Editing a nanobody against a Lachnospiraceae cobalt transporter

The surface this nanobody covers is mostly helical, with charged and polar side chains interspersed with a few hydrophobic ones. It belongs to a cobalt transporter from Lachnospiraceae, possibly just one domain of the protein. All structures and binding outcomes here are computed, not measured.

Target: MHLVHDENGNLIVHGDHNHEDHHDHTHHHEPKDENLAVLTYMLQHNEHHATELVQMAEKLEKEGFSDTAAEIREGVENFHKANAHLKKALEALNK

Starting nanobody: EVQLQASGGGLVQPGGSLRLSCAASGITVSSVWMSWYRQAPGKQREVVATIFRDGVAVYQDSVEGRFTISRDMAKNTVYLQMNSLKPEDTAVYFCNADDLNRGGLSYWGQGTQVTVSS

Folding the sequences together gives this model.
């Protein structure tokens, strides 16, 4: 999933070629509402990746790669810190 | 309806400890981001600690090592253990839930006052 602009500069979410069948919800939204939706989606997506990394760190720990797992856990903390900043941005934009 | 009820504030001497509780209803605390915020007089509300859905916590630099956010799934409650309290920790503390599945809406509890003074 990646972000693109259409010919009018409107932001759309472009994940694959199947987006044509989704009901075009963006045609009824203000530009601020579109930015809120995209930012919310990105936060959810990033949290999902952090969860996958936690699972990988747990697996590596059990396999005896404790130093590797520790580095991944540090990465997960940084992901969460970044997402907390994006949450602040979302809150400010929603005002 | 989501409701968050924060409690456990009080007056404590510098170096003391307090434990704040946030009882939640209408949501499951593990299904959302749970945070503690604080607001001192004349200052903007600031995030102190957040526990994410995977159980990982992050902290504001000024409280890291002194404060611990945790949750009790059976009681659907989030805690903030505050140790080594300093006068600059004096503030109203608020419990917050962010439900990203509901358009990123935040839910807030009533504040509980923490005062650190000799």
């Amino acid at each position: 999933m990646h972000l693109v602009h259409d010919e009018n500069g409107n932001l759309i979410v472009h994940g694959d070629h199947n987006h044509e069948d989704h009901h075009d919800h963006t045609h009824h939204h203000e530009p601020k509402d579109e930015n809120l939706a995209v930012l919310t989606y990105m936060l959810q997506h990033n949290e999902h990746h952090a969860t996958e990394l936690v699972q990988m760190a747990e697996k590596l720990e059990k396999e005896g790669f404790s130093d590797t797992a520790a580095e991944i856990r540090e990465g997960v903390e940084n992901f969460h810190k970044a997402n907390a900043h994006l949450k602040k941005a979302l809150e400010a934009l929603n005002k | 309806e989501v409701q968050l009820q924060a409690s456990g504030g009080g007056l404590v001497q510098p170096g003391g400890s307090l434990r704040l509780s946030c009882a939640a209803s209408g949501i499951t605390v593990s299904s959302v981001w749970m945070s503690w915020y604080r607001q001192a007089p004349g200052k903007q509300r600031e995030v102190v600690a957040t526990i994410f859905r995977d159980g990982v916590a992050v902290y504001q630099d000024s409280v890291e090592g002194r404060f611990t956010i945790s949750r009790d799934m059976a009681k659907n409650t989030v805690y903030l253990q505050m140790n080594s309290l300093k006068p600059e920790d004096t503030a109203v503390y608020f419990c917050n839930a962010d439900d990203l599945n509901r358009g990123g809406l935040s839910y807030w509890g009533q504040g509980t006052q923490v005062t650190v003074s000799s």

Numbering runs sequentially along each chain, with no antibody scheme. In the starting model, binder W33 (CDR1) and R53 (CDR2) meet target E47, while other CDR2 residues cover target H80 and K81. CDR3 reaches target L43, Q44 and K87. Each candidate is built from and compared with the best design so far, which I call the parent sequence.

Candidate 1 is D54M, in CDR2. Honestly, this mutant looks like a step backward in the prediction. Binder D54 hydrogen-bonds to target H80, and methionine is a poor substitute for a carboxylate in that role. Losing the bond may be the problem, but the variant cannot be placed reliably enough to check.

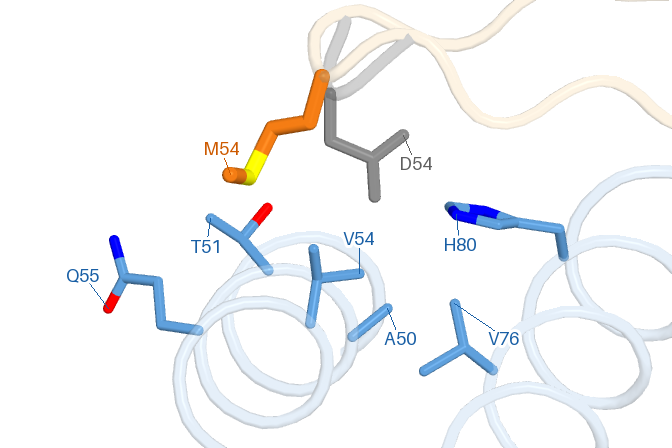
D54M laid onto the parent pose near target T51, V54 and H80, with the old side chain gray, the new one orange and target residues blue. Each close-up shows one of several predicted models, with close polar atoms joined by dashes; the text counts only contacts that most of the models share.

Candidate 2 combines F52H in CDR2 with S106Y in CDR3. This binder is predicted to bind less avidly than the parent sequence. Binder F52 rests against target H80, while S106 only grazes target E91. A smaller, more polar ring at 52 could weaken that packing, but with two edits and no trustworthy pose, the cause stays open.

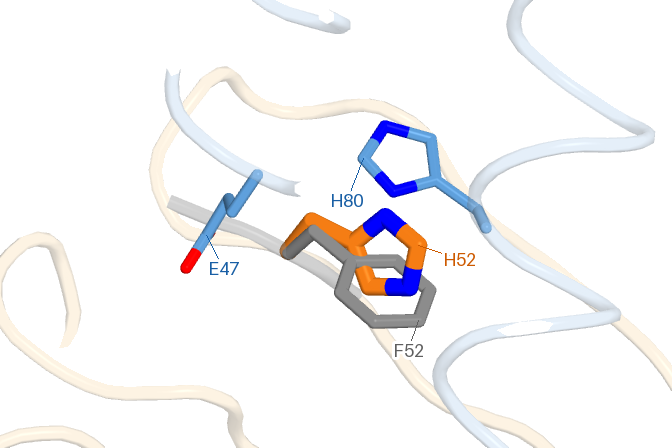
F52H overlaid on the parent pose, with target E47 and H80.

Candidate 3 carries D54F and V58Y, both in CDR2. With these included, the binder is expected to underperform the parent sequence. Phenylalanine cannot keep the hydrogen bond to target H80, and tyrosine adds bulk where valine sits against target K81. Either could hurt, and the model settles on no clear arrangement.

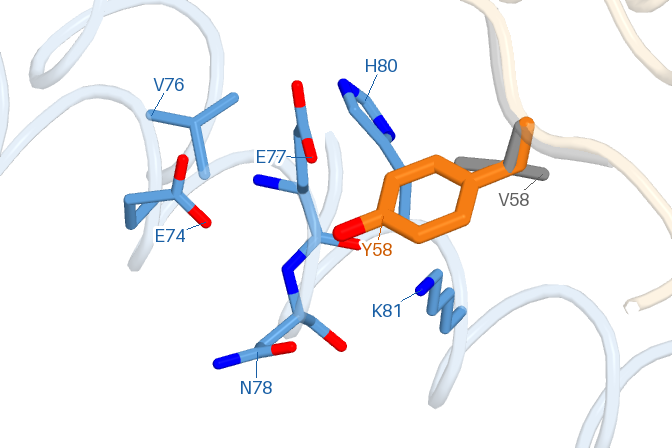
V58Y overlaid on the parent pose, near target E77, H80 and K81.

Candidate 4 pairs V58Y with L100Y in CDR3. The modeling suggests that the pair loosens binding relative to the parent sequence. Binder L100 lies against target L43, and its backbone hydrogen-bonds to target Q44. Both edits trade aliphatic side chains for large rings, which may be hard to accommodate, though the pose is too uncertain to show it.

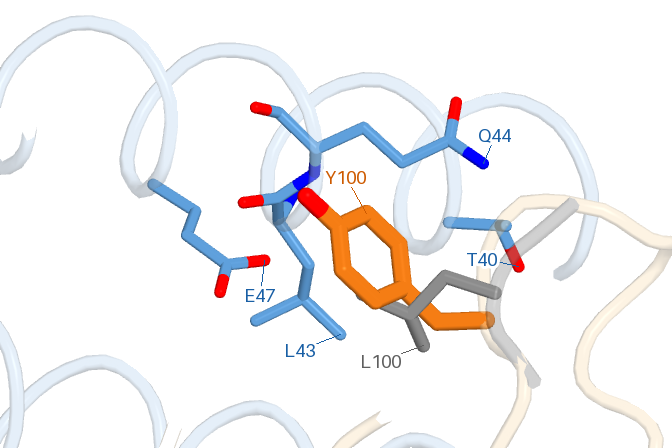
L100Y overlaid on the parent pose, with target T40, L43, Q44 and E47.

Candidate 5 brings D54E together with D98W in CDR3. In predicted binding, these edits make the binder far superior to the parent sequence. The longer E54 keeps the hydrogen bond to target H80 and adds packing on H80 and target V54, despite nearing the like-charged target E47. Binder D98 has a salt bridge to target K87 but sits close to the acidic target E91. Tryptophan gives up both the attraction and the repulsion, lying against target K87 and L90. Binder V56 also picks up target E77. Extra packing plausibly explains the gain, though the credit cannot be divided here. Both edits carry forward.

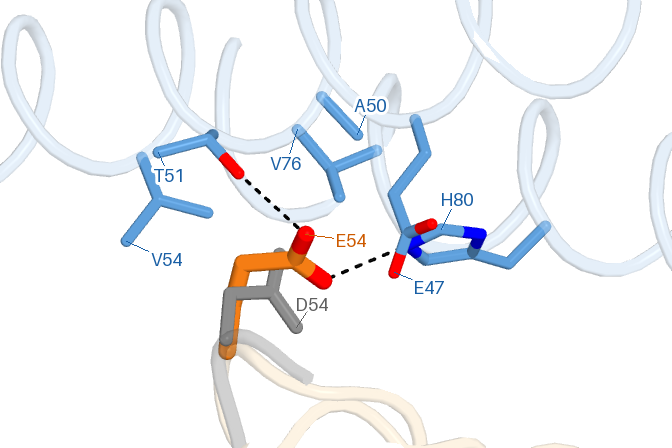
D54E among target E47, T51, V54 and H80.

Candidate 6 is E54Y. Honestly, the prediction makes this look like a big step backward. It removes the glutamate that contacts target V54 and H80, and no dependable pose emerges. Taken with methionine and phenylalanine, this suggests that the site prefers an acidic partner for the histidine over a bulky neutral one.

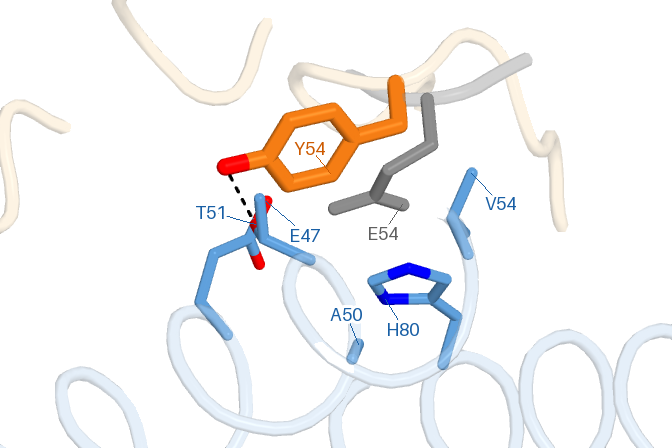
E54Y near target E47, V54 and H80.

Candidate 7 is V56T, in CDR2. This binder should bind more avidly than the parent sequence, according to the model. Threonine keeps valine's packing on target E77 and H80 and adds target V76. Its similar shape and added hydroxyl may suit this partly polar spot, although no new hydrogen bond appears. T56 joins the parent sequence.

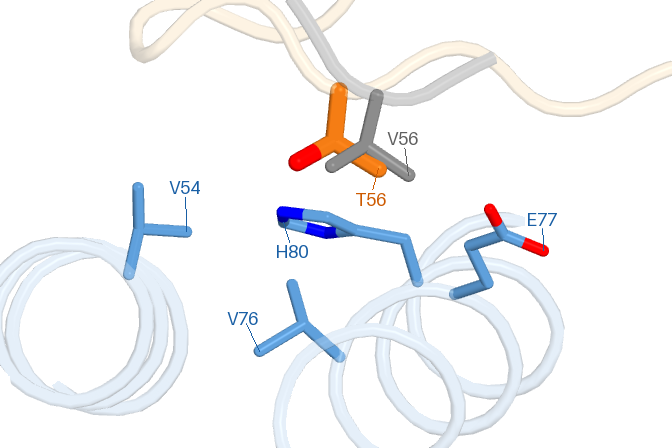
V56T beside target V76, E77 and H80.

Candidate 8 combines W33N in CDR1 with R53V in CDR2. With both included, the binder is expected to fall far short of the parent sequence. Binder W33 spans target L43, E47, N83 and K87 and hydrogen-bonds to E47, whereas asparagine only brushes E47. R53 packs and forms a salt bridge with E47, whereas valine holds no lasting contact. The pose shifts: binder F52 moves against target E47, and T56 loses target E77. Shrinking both residues probably strips too much from the interface.

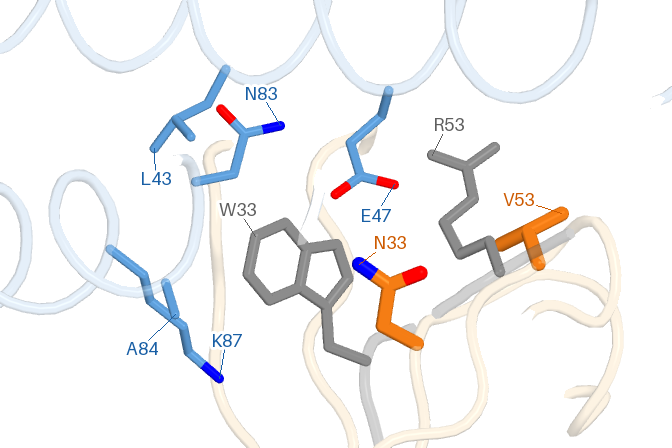
W33N and R53V, with target L43, E47, N83 and K87.

Candidate 9 carries R53K and L100M. The modeled complex suggests that these greatly loosen binding. Lysine still touches target E47 but forms no salt bridge, and methionine keeps target Q44 while trading L43 for E47. The binder shifts, and its W33 loses packing on target L43 and E47. Conservative as both edits look, together they seem to unseat the tryptophan.

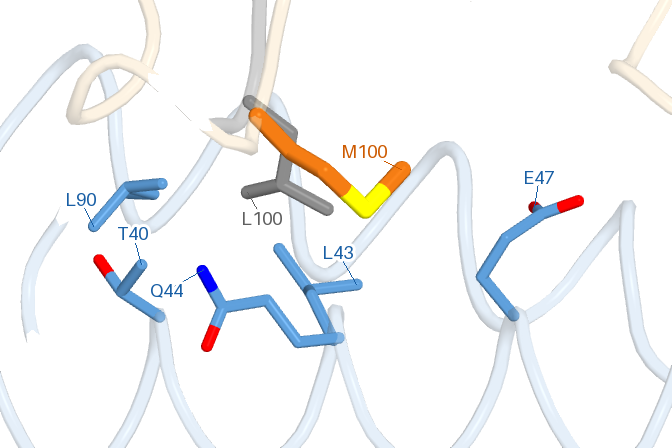
L100M near target L43, Q44 and E47.

Candidate 10 is R53F. For binding the target, this edit is predicted to make the binder far superior to the parent sequence. Phenylalanine packs on target E47 with no salt bridge, so that charge pair appears dispensable. In the framework, binder Y37 gains packing and a hydrogen bond with target E91, and binder V47 meets target K88, while T56 lets go of target V76. The ring may help the whole nanobody seat better, since the local contact alone does not explain the gain. F53 carries forward.

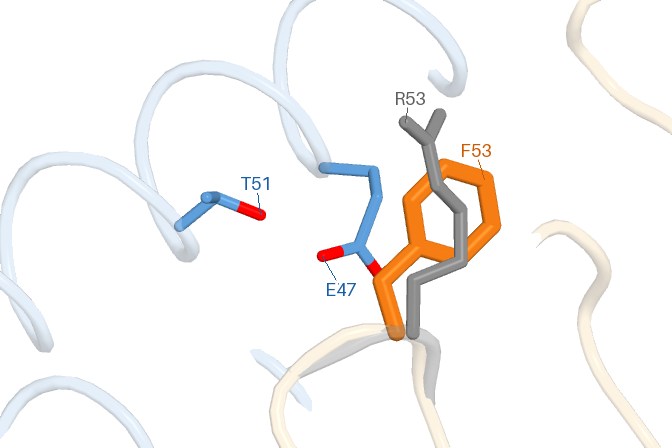
R53F with target E47 and T51, the old binder laid onto the new pose.

Candidate 11 pairs F52I with S106P. Honestly, this mutant looks like a major step backward in the model. Isoleucine removes the ring that lies on target H80. The backbone of binder S106 now hydrogen-bonds to target N10, and proline both constrains the backbone and lacks an amide hydrogen. Either change could matter, and there is no reliable pose to consult.

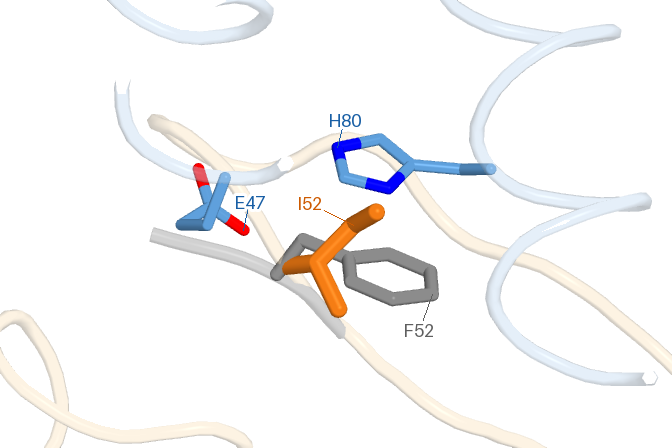
F52I overlaid on the parent pose, with target E47 and H80.

Candidate 12 combines V58Y with S106L. This binder is expected to bind less avidly than the parent sequence. Tyrosine keeps target K81, gives up H80, reaches A84 and hydrogen-bonds to K88. Leucine loses the backbone bond to target N10 and only skims K87. The new contacts apparently fail to cover the losses, though V58Y is never tested alone.

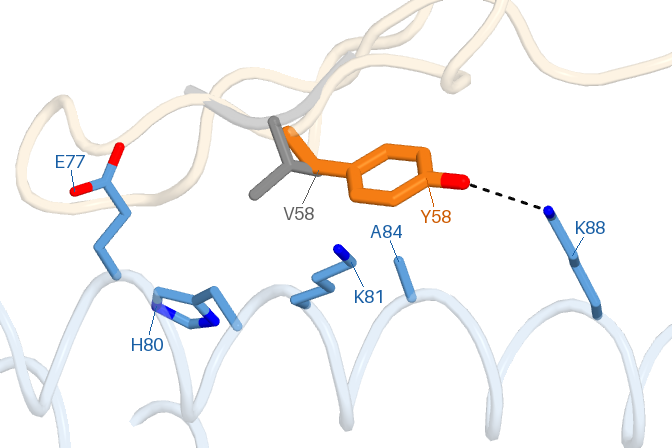
V58Y among target H80, K81, A84 and K88.

Candidate 13 is S106R. As long as it is included, the binder is predicted to trail the parent sequence badly. Serine's contact with target N10 is through the backbone, yet swapping just the side chain leaves no convincing pose. My inference, consistent with the other substitutions here, is that a small residue helps this end of CDR3 sit properly.

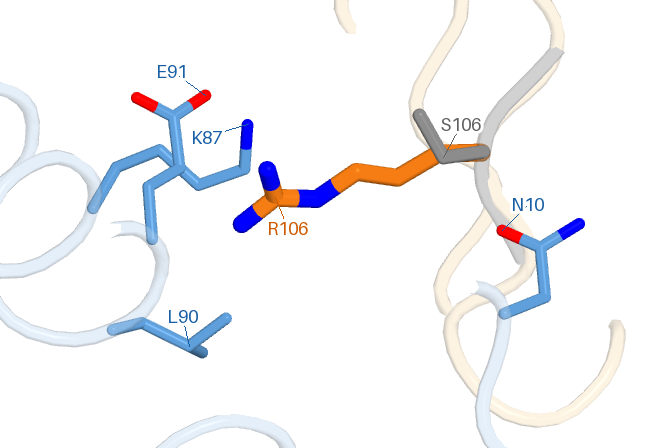
S106R overlaid on the parent pose, near target N10, K87 and E91.

Candidate 14 is L100W. The modeled complex suggests a much looser hold than the parent sequence has. Tryptophan keeps leucine's contacts with target L43 and Q44 and adds T40 and L90, so the contacts do not explain the drop. It may be competing with binder W98, which also uses those added residues.

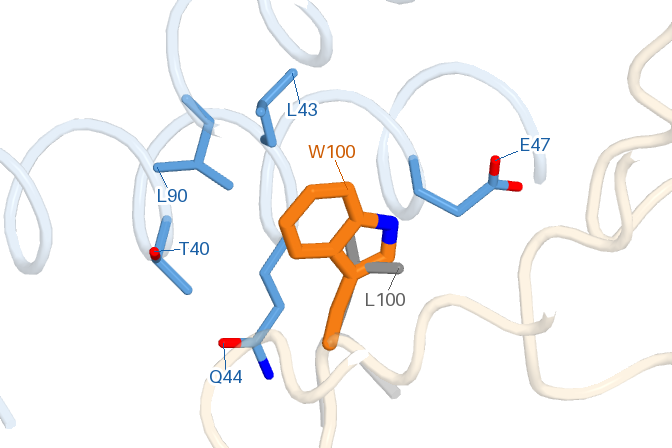
L100W with target T40, L43, Q44 and L90.

Candidate 15 is W98E. In predicted binding, it makes the binder far inferior to the parent sequence. W98 by now covers target T40, L43, K87 and L90. Glutamate keeps the last two and forms a salt bridge to K87, but sits near the like-charged target E91. Binder L100 and G104 gain backbone bonds to target Q44 and N94 respectively, while the framework loses packing on target E91 and K88. This single edit suggests that broad nonpolar coverage is worth more here than a charge pair.

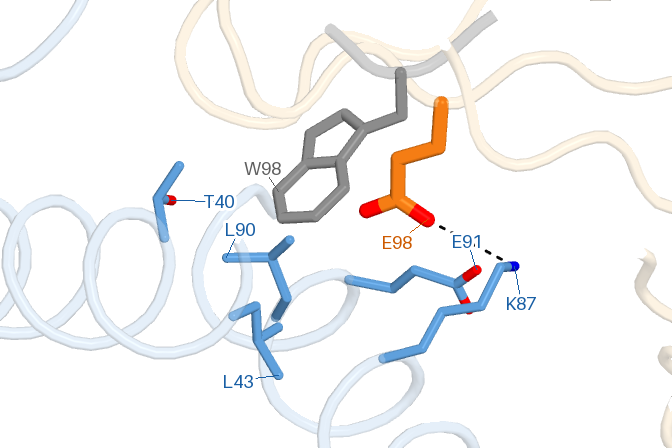
W98E among target T40, L43, K87, L90 and E91.

Candidate 16 carries F53Y and L100F. Honestly, the computed result looks like a long step backward. One edit adds a hydroxyl to the ring on target E47, and the other puts a ring where leucine meets target L43 and Q44. The pose is unresolved. The result fits the other losses at 100, but the hydroxyl cannot be cleared of blame.

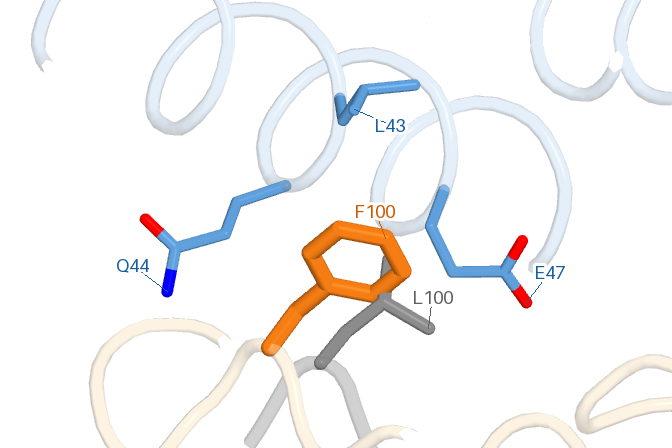
L100F near target L43, Q44 and E47.

Candidate 17 is F52W. The model says this binder should bind far less avidly than the parent sequence. Tryptophan keeps target H80 and spreads onto E47, N83 and A84. Binder W98 gains target E91, and L100 gains a backbone bond to target Q44. However, binder W33 loses packing on target E47, V47 leaves target K88, and W98 leaves target T40. The larger ring seems to gain ground at its neighbors' expense.

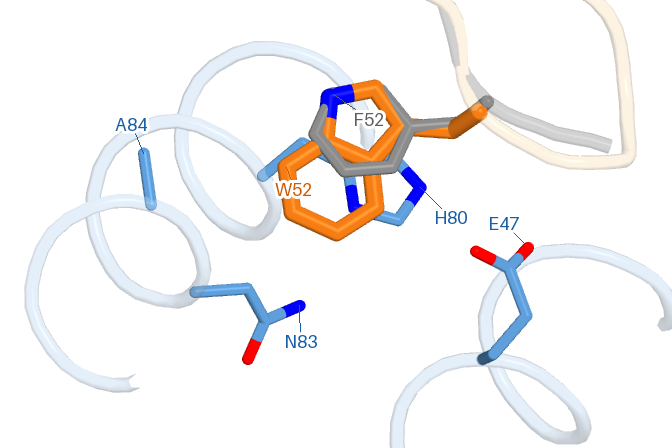
F52W with target E47, H80, N83 and A84.

The best design overall is candidate 10, carrying R53F, D54E, V56T and D98W. It is predicted to bind far better than the start, with a confidently modeled interface.

Final nanobody: EVQLQASGGGLVQPGGSLRLSCAASGITVSSVWMSWYRQAPGKQREVVATIFFEGTAVYQDSVEGRFTISRDMAKNTVYLQMNSLKPEDTAVYFCNAWDLNRGGLSYWGQGTQVTVSS

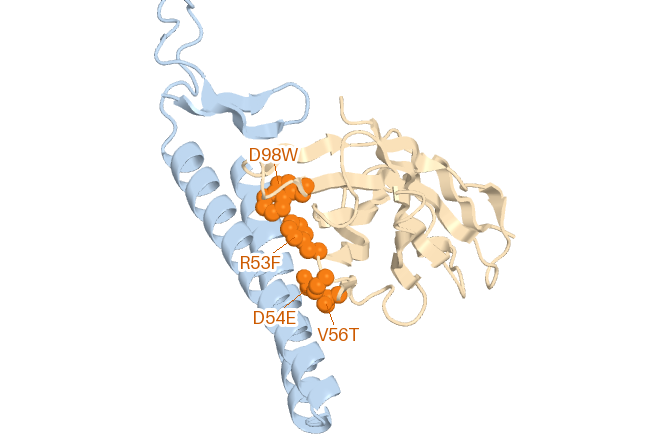
The final complex, with the target pale blue, the binder pale orange and the changed side chains as orange spheres.

So what does this target want? The predictions favor aromatic packing over salt bridges at two sites: binder F53 on target E47, and binder W98 across target T40, L43, K87 and L90. Binder W33 also packs on L43 and E47 and hydrogen-bonds to E47, though it is never edited alone. Around target H80, they favor phenylalanine at binder 52, an acidic hydrogen-bond partner at 54, threonine at 56 and, less certainly, valine at 58.

In CDR3, the predictions favor leucine at 100 against target L43 and Q44, and a small serine at 106, whose backbone meets target N10. Binder N101 hydrogen-bonds to target Q44, and framework Y37 and V47 meet target E91 and K88, although none of these is varied.

The models argue against bulky neutral residues at binder 54, an acid at 98, and larger side chains at 52, 100 or 106. At 52 and 100, tryptophan touches more of the target yet is predicted to bind much worse, so judge added bulk by its effect on the whole interface.